User: What is the target, and where does the nanobody sit on it?

Target sequence: MITVAEIKNNLRIDYDEDDTYLEMLLGAAQLYILGSIEVTVLPDDPKTNTLVFMLVSLWYENRVPATNAIQQQVPFTITAMIHQLRGVV

Starting nanobody: QVQLQESGGGLVQPGGSLRLSCAASGFTFSDYYMYWVRQAPEKGLEWVSTIGKDGSPAYYKDSVKGRFTVSRDNAKNTLYLQMNSLKPEDAAQYYCATLSPGRYVRLYRGQGTQVTVSS

This is the structural model for those sequences.
Amino acid sequence: MITVAEIKNNLRIDYDEDDTYLEMLLGAAQLYILGSIEVTVLPDDPKTNTLVFMLVSLWYENRVPATNAIQQQVPFTITAMIHQLRGVV
Amino acid sequence: QVQLQESGGGLVQPGGSLRLSCAASGFTFSDYYMYWVRQAPEKGLEWVSTIGKDGSPAYYKDSVKGRFTVSRDNAKNTLYLQMNSLKPEDAAQYYCATLSPGRYVRLYRGQGTQVTVSS
């Protein structure tokens, strides 16, 4: 399972002030994947971790409070990987 | 075993209000982030709101921000969603949800409560 610590390492965040926000984004990314592939358990697959990192990174770097960061249209690379992940389940 | 049971849905006119409740049992409620999600006919599951373990912070989908308020009462193991100024696009089956920690992330949600907005 991906942790906030691993996300911070990937994004080179060395402070703790955003930990609660990152935890929210982590949960939101997991919900997005679960809803997109219509399962109740995240697949134990490397693509799951990659998708979580890609989503959290996208939303964290585009954190504009008035925008729908979590609801923003995702890049087609994320959509393609979601389709591949459906094949694993 | 984890149980979540939503209530408080119904039929309202546009501009109306509803208060949803979610009774939780079978886990230590105060240890979990809680979520409201919704699903309209022929649409996927849509995130609505997130609330932190002690009742803060609260996050909202932009289209409901300012109209919806999420809250929780950890002493009563209950999650709430106050929905004001309801619009037809808010009509959906509403679910409270949480994500289990551990090796496998699992979505837990109840059976949901229906919100219908029509004249």

Advisor: The target is a head-tail joining protein. The site covers a helical stretch, the loop after it, a more distant loop and the N-terminus. All structures and binding outcomes here are computed rather than measured. Numbering runs sequentially along each chain, without an antibody scheme, and each design is compared with the best so far, called the parent.

User: Does Y33L hurt or help binding?

Advisor: The binder's Tyr33, in CDR1, rests against target Glu23. The mutation is predicted to do neither, so the parent stays. Leucine still reaches Glu23, which suggests that this contact needs no aromatic ring. Elsewhere, binder Tyr35 picks up target Gly27, while binder Val105 loses target Met1.

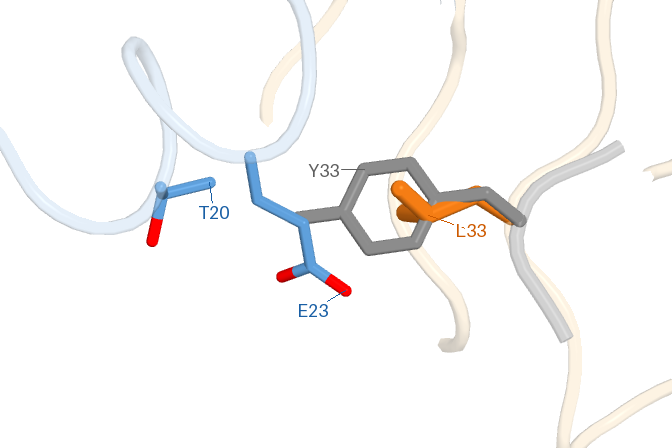
Y33L is shown with the old side chain in gray, the new one in orange, and target Thr20 and Glu23 in blue. Here and below, any dashes link polar atoms that lie close in one sampled model; the discussion ignores those that don't recur across predictions.

User: Does K53H/L107W sacrifice binding strength?

Advisor: Lys53 in CDR2 only grazes target Glu23, while Leu107 in CDR3 lies against target Thr40 and shares a backbone hydrogen bond with it. Yes, a great deal of predicted strength is sacrificed, and neither mutation is kept. No reliable bound arrangement emerges. Tryptophan may be too bulky here, but this pair cannot separate the two effects.

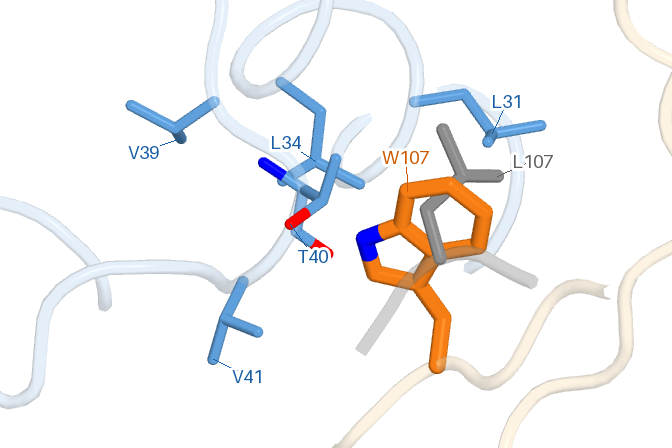
L107W is shown with target Leu31, Leu34, Val39, Thr40 and Val41.

User: What's the binding outcome of Y33N?

Advisor: The parent still has Tyr33 against target Glu23. No meaningful shift is predicted, so the parent stands. Asparagine hydrogen-bonds to Glu23, apparently an even trade for the ring's packing.

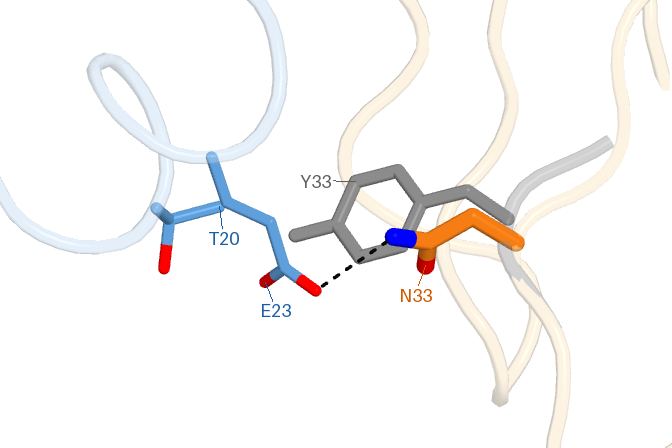
Y33N is shown beside target Thr20 and Glu23.

User: Say L99A goes into the binder. Gain, loss, or no real change?

Advisor: Leu99 in CDR3 covers Gly27 and Leu31 on the target helix. The prediction is a large loss, so leucine stays. The complex cannot be modelled with confidence. Glycine has no side chain and leaves a hollow on a helix, which leucine can probably fill and alanine cannot.

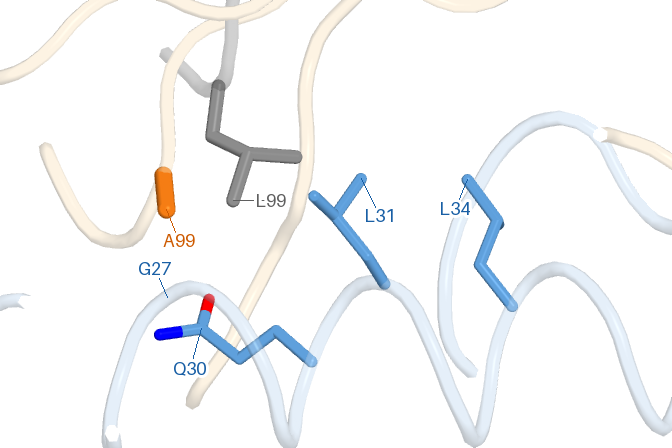
L99A is shown with target Gly27, Gln30, Leu31 and Leu34.

User: Relative to the parent, is Y33F/V105T a tighter or a looser binder?

Advisor: Binder Tyr33 touches target Glu23. Val105 in CDR3 nestles among target Met1, Gln30 and Leu42, pairing backbones with Leu42. Predicted affinity about matches the parent's, and neither mutation is carried forward.

Phe33 contacts target Glu23 and Met24. Thr105, shaped much like valine, keeps the Leu42 contacts and hydrogen-bonds to Gln30, but no longer reaches Met1. Binder Thr50 loses target Met24, and binder Tyr59 trades target Tyr21 for Ala66. These gains and losses may simply cancel.

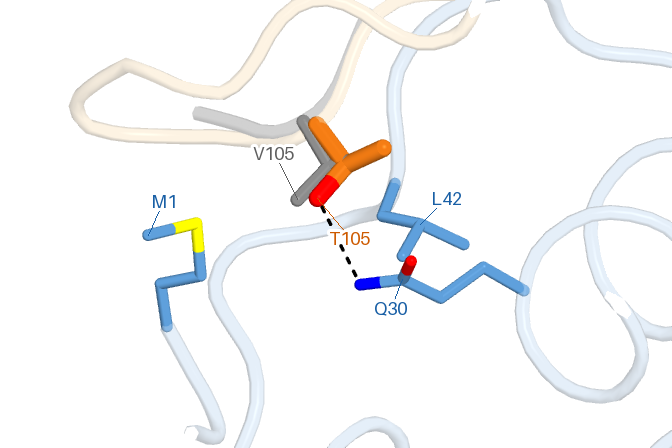
V105T is shown with target Met1, Gln30 and Leu42.

User: Does the G52N design lose affinity?

Advisor: Gly52 in CDR2 has no consistent contact with the target. No, the design gains predicted affinity and becomes the parent.

Asn52 itself only brushes target Thr20. Farther along the binder, the Ala58 backbone hydrogen-bonds to target Asn68, Tyr59 leans on that same residue, and Tyr60 pairs backbones with target Ile70. Replacing a flexible glycine may settle this strand against the target loop, making the benefit indirect.

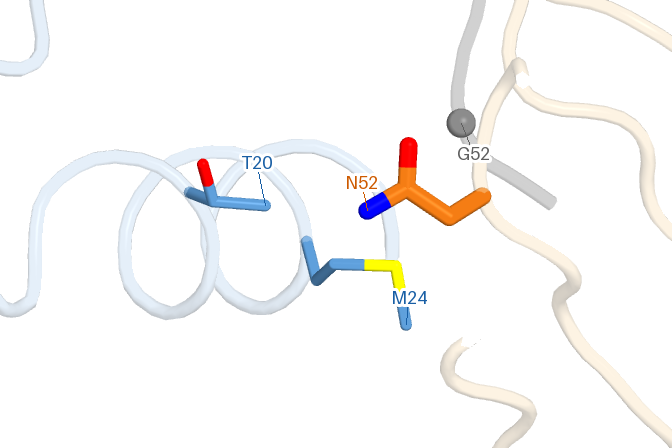
G52N is shown near target Thr20 and Met24.

User: Does P57L help or hurt?

Advisor: In this parent, Pro57 of CDR2 makes no lasting target contact. The mutation hurts predicted binding, so proline stays. Leucine reaches target Thr20, but the newly acquired contacts from binder residues 58 to 60 to target Asn68 and Ile70 disappear. Proline's rigid backbone plausibly helps to position that strand.

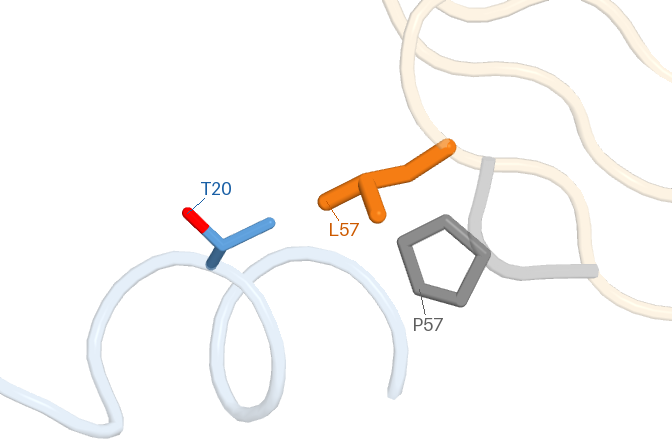
P57L is shown beside target Thr20.

User: Does Y59S sacrifice strength?

Advisor: Tyr59 in CDR2 bridges the target's helix, at Tyr21 and Met24, and its loop, at Asn68 and Ile70. Yes, predicted strength falls sharply, and the parent is retained. There is no dependable model of the complex, but serine is probably too small and polar to fill this largely hydrophobic junction.

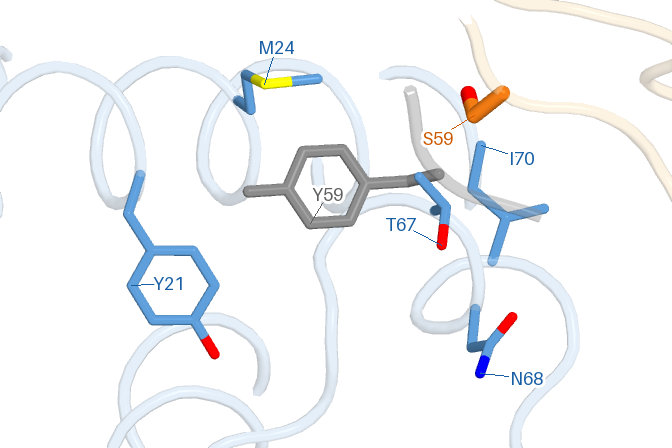
Y59S is shown with target Tyr21, Met24, Asn68 and Ile70.

User: What's the outcome of L107W alone?

Advisor: Binder Leu107 still packs against target Thr40 and bonds to its backbone. A large reduction in binding is predicted, so the mutation is dropped. The binder again has no clear placement. Tryptophan is thus damaging without K53H, perhaps because its broad ring crowds the backbone pairing.

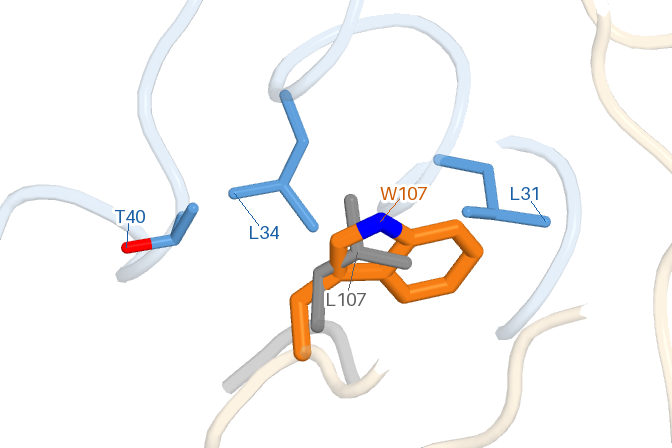
L107W is overlaid on the parent's pose, with target Leu31, Leu34 and Thr40.

User: Suppose it is L107A instead. Gain, loss, or no real change?

Advisor: The same leucine and its contacts with target Thr40 are involved. A heavy loss is predicted, and leucine stays. No trustworthy structure results, but alanine likely leaves a gap. With both a larger and a smaller residue faring badly, the position appears sensitive to size.

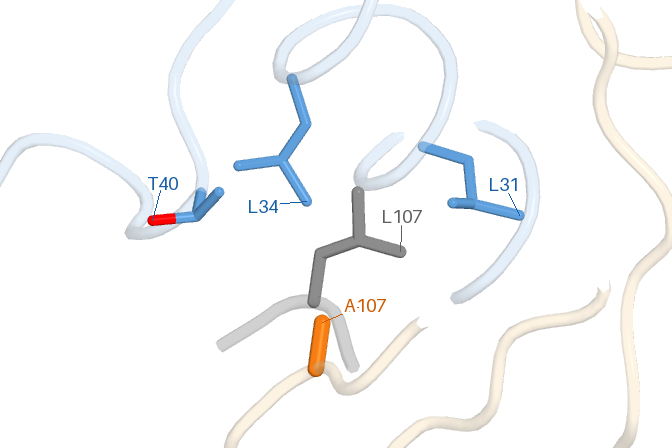
L107A is overlaid on the parent's pose, with target Leu31, Leu34 and Thr40.

User: Is Y59N/R106V tighter or looser than the parent?

Advisor: Binder Tyr59 touches target Tyr21, Met24, Asn68 and Ile70, and Arg106 in CDR3 lies along target Val41. The design is predicted to be much looser and is set aside. Its contacts are too uncertain to read. A small polar residue at 59 recalls Y59S, though R106V may contribute too.

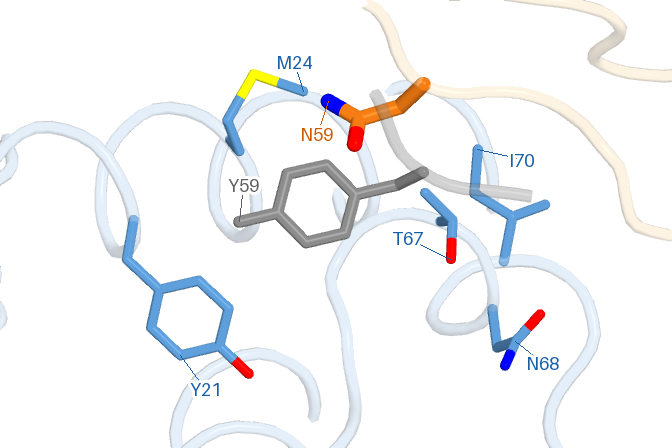
Y59N is shown with target Tyr21, Met24, Asn68 and Ile70.

User: Does V105M lose affinity?

Advisor: Here binder Val105 touches target Gln30 and Leu42, with a backbone hydrogen bond to the latter. Yes, much of the predicted affinity is lost, so valine stays. No convincing complex is modelled. Valine's short, branched side chain favors an extended strand, and the longer methionine may not fit with the backbones paired.

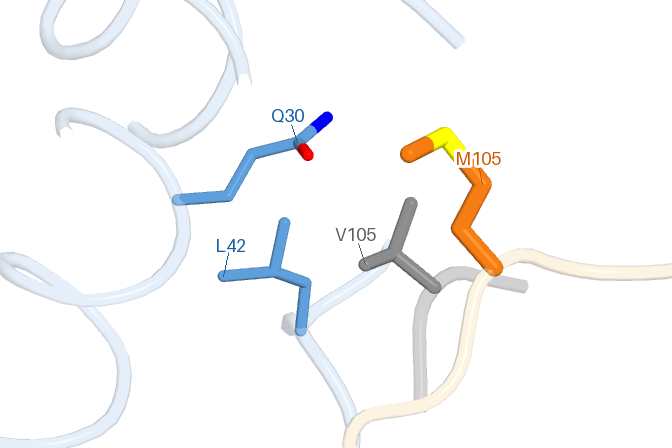
V105M is overlaid on the parent's pose, with target Gln30 and Leu42.

User: Does P101Y hurt or help?

Advisor: Pro101 in CDR3 has no regular partner on the target. The mutation helps predicted binding and joins G52N in the parent.

Tyr101 packs against target Met1 and Gln30 and hydrogen-bonds to Gln30, while binder Tyr104 gains contact with target Val41. Tyrosine offers both a broad ring and a polar group, which likely suits a patch made of methionine and glutamine.

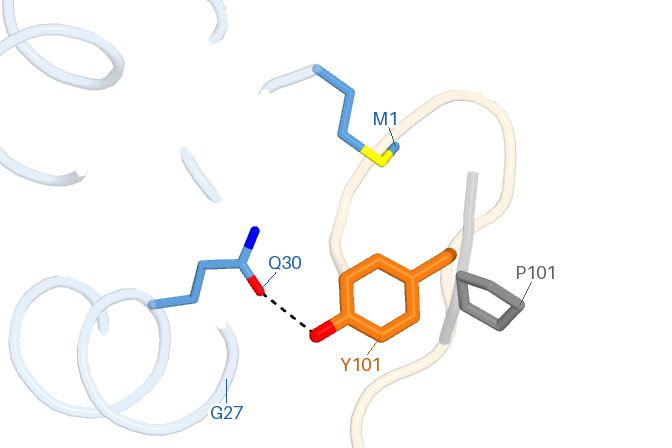
P101Y is shown with target Met1, Gly27 and Gln30.

User: Does Y33S/V105T sacrifice strength?

Advisor: Binder Tyr33 now both touches and hydrogen-bonds to target Glu23, and binder Val105 meets target Met1, Gln30 and Leu42. Yes, predicted strength drops, and the parent stands.

Ser33 makes no stable contact, Thr105 retains only Leu42, and binder Tyr101 loses its packing against Gln30. Both ends of this patch seem to thin out, so neither mutation can be blamed alone.

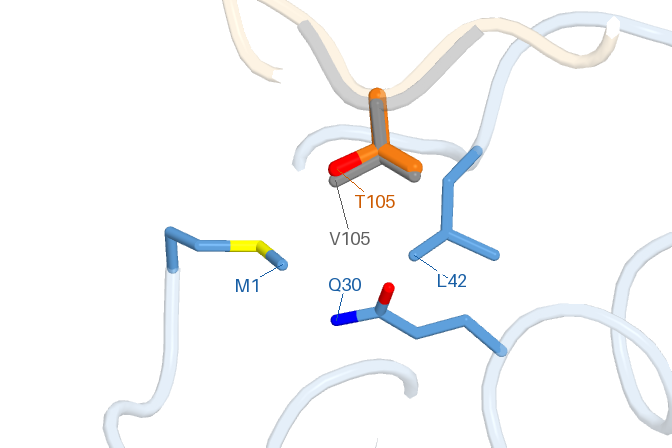
V105T is shown beside target Met1, Gln30 and Leu42.

User: What's the outcome of L107A on this parent?

Advisor: Binder Leu107 has the same packing and backbone bond with target Thr40. A reduction in binding is predicted, milder than before, and leucine stays. Alanine keeps the hydrogen bond but loses the packing, which suggests that the side chain matters in itself. New contacts from binder Tyr35 and Trp47 to target Gly27 and Ala28, respectively, do not compensate. Tyr101 may be what holds the binder in place this time.

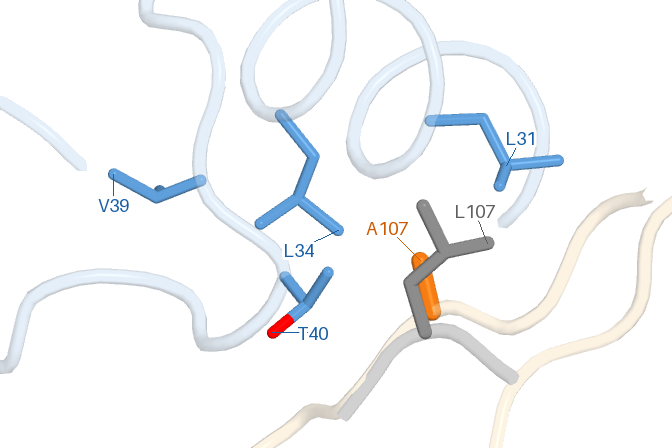
L107A is shown with target Leu31, Leu34, Val39 and Thr40.

User: Say the binder carries Y33N/Y59I. Gain, loss, or no real change?

Advisor: Binder Tyr33 packs and hydrogen-bonds with target Glu23, while binder Tyr59 contacts target Tyr21, Met24 and Asn68. A gain is predicted, and both mutations enter the parent.

Asn33 only skims Glu23 and Met24. Ile59 keeps tyrosine's partners and adds target Ile70. Binder Asn52 and Pro57 now reach Met24, and binder Tyr35 reaches target Gly27. A compact hydrophobic residue may let CDR2 sit closer. Y33N alone is neutral on an earlier parent, but Y59I is never isolated, so the credit belongs to the pair.

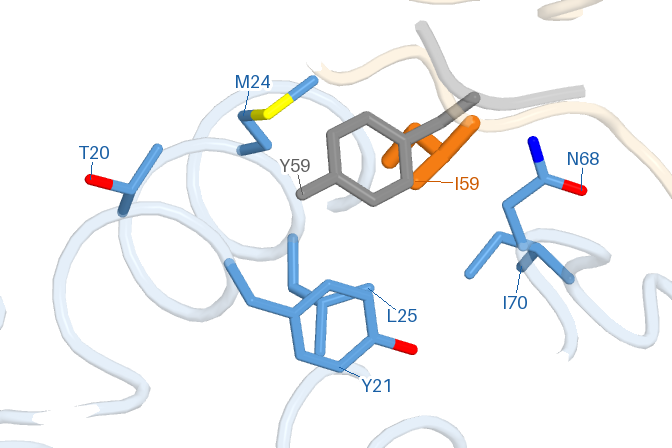
Y59I is shown with target Tyr21, Met24, Leu25, Asn68 and Ile70.

User: Is T50S/A58M tighter or looser?

Advisor: In CDR2, Thr50 touches target Met24, and the Ala58 backbone hydrogen-bonds to target Asn68. Neither: computed affinity is about level with the parent, which stays.

Ser50 has only glancing contact with target Met24 and Ala28. Met58 keeps the hydrogen bond, presumably because it needs only the backbone. Binder Trp47 gains target Leu31 as binder Leu107 loses it, and binder Pro57 leaves Met24.

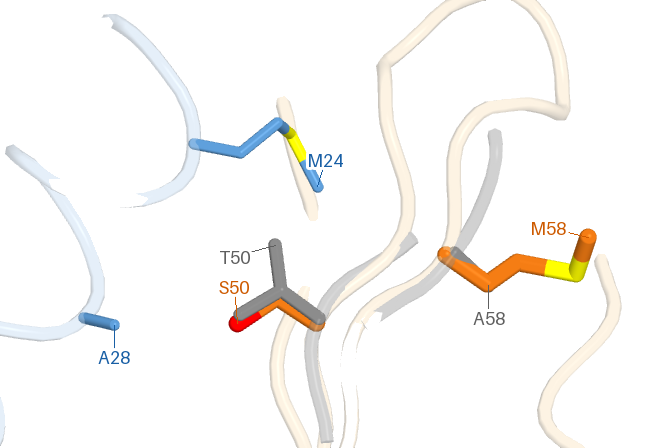
T50S/A58M is shown with target Met24 and Ala28.

User: Does N52D lose affinity?

Advisor: Binder Asn52 rests on target Met24. No, predicted affinity is preserved, though without a gain the parent keeps asparagine. Aspartate holds the Met24 contact but brings a negative charge near target Glu23. Binder Lys53 forms a salt bridge with Glu23, possibly offsetting that repulsion.

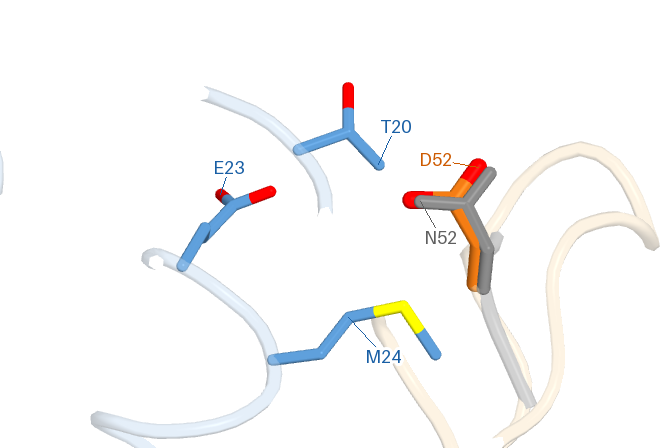
N52D is shown with target Thr20, Glu23 and Met24.

User: Which design ranks best overall?

Advisor: It is Y33N/G52N/Y59I/P101Y, predicted to bind far better than the start, with moderate confidence in its modelled interface.

Its sequence: QVQLQESGGGLVQPGGSLRLSCAASGFTFSDYNMYWVRQAPEKGLEWVSTINKDGSPAIYKDSVKGRFTVSRDNAKNTLYLQMNSLKPEDAAQYYCATLSYGRYVRLYRGQGTQVTVSS

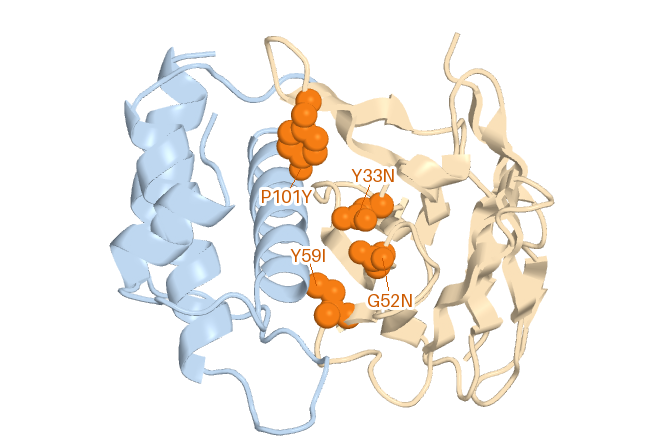
The whole final complex is shown with the target in pale blue, the binder in pale orange, and the side chains of Y33N/G52N/Y59I/P101Y as orange spheres.

User: What does this target want from a binder?

Advisor: The predictions favor hydrophobic cover for the target helix, flanked by backbone pairing with both loops. On the helix, binder Leu99 and Tyr35 cover target Gly27 and Leu31, while a tyrosine at binder position 101 engages target Gln30. Along one loop, binder Val105 and Leu107 pair with target Leu42 and Thr40, and aliphatic side chains of just those sizes fare best.

At the other loop, binder residues 58 to 62 run along target Asn68 and Ile70. Here the predictions favor a substantial hydrophobic side chain at 59, isoleucine or tyrosine, supported by proline at 57 and asparagine or aspartate at 52. Binder position 33 is more forgiving, accepting leucine or asparagine in place of tyrosine.

They disfavor alanine at binder positions 99 and 107, methionine at 105, tryptophan at 107, small polar residues at 59, and leucine at 57, which adds a local contact but loses backbone bonds to the target.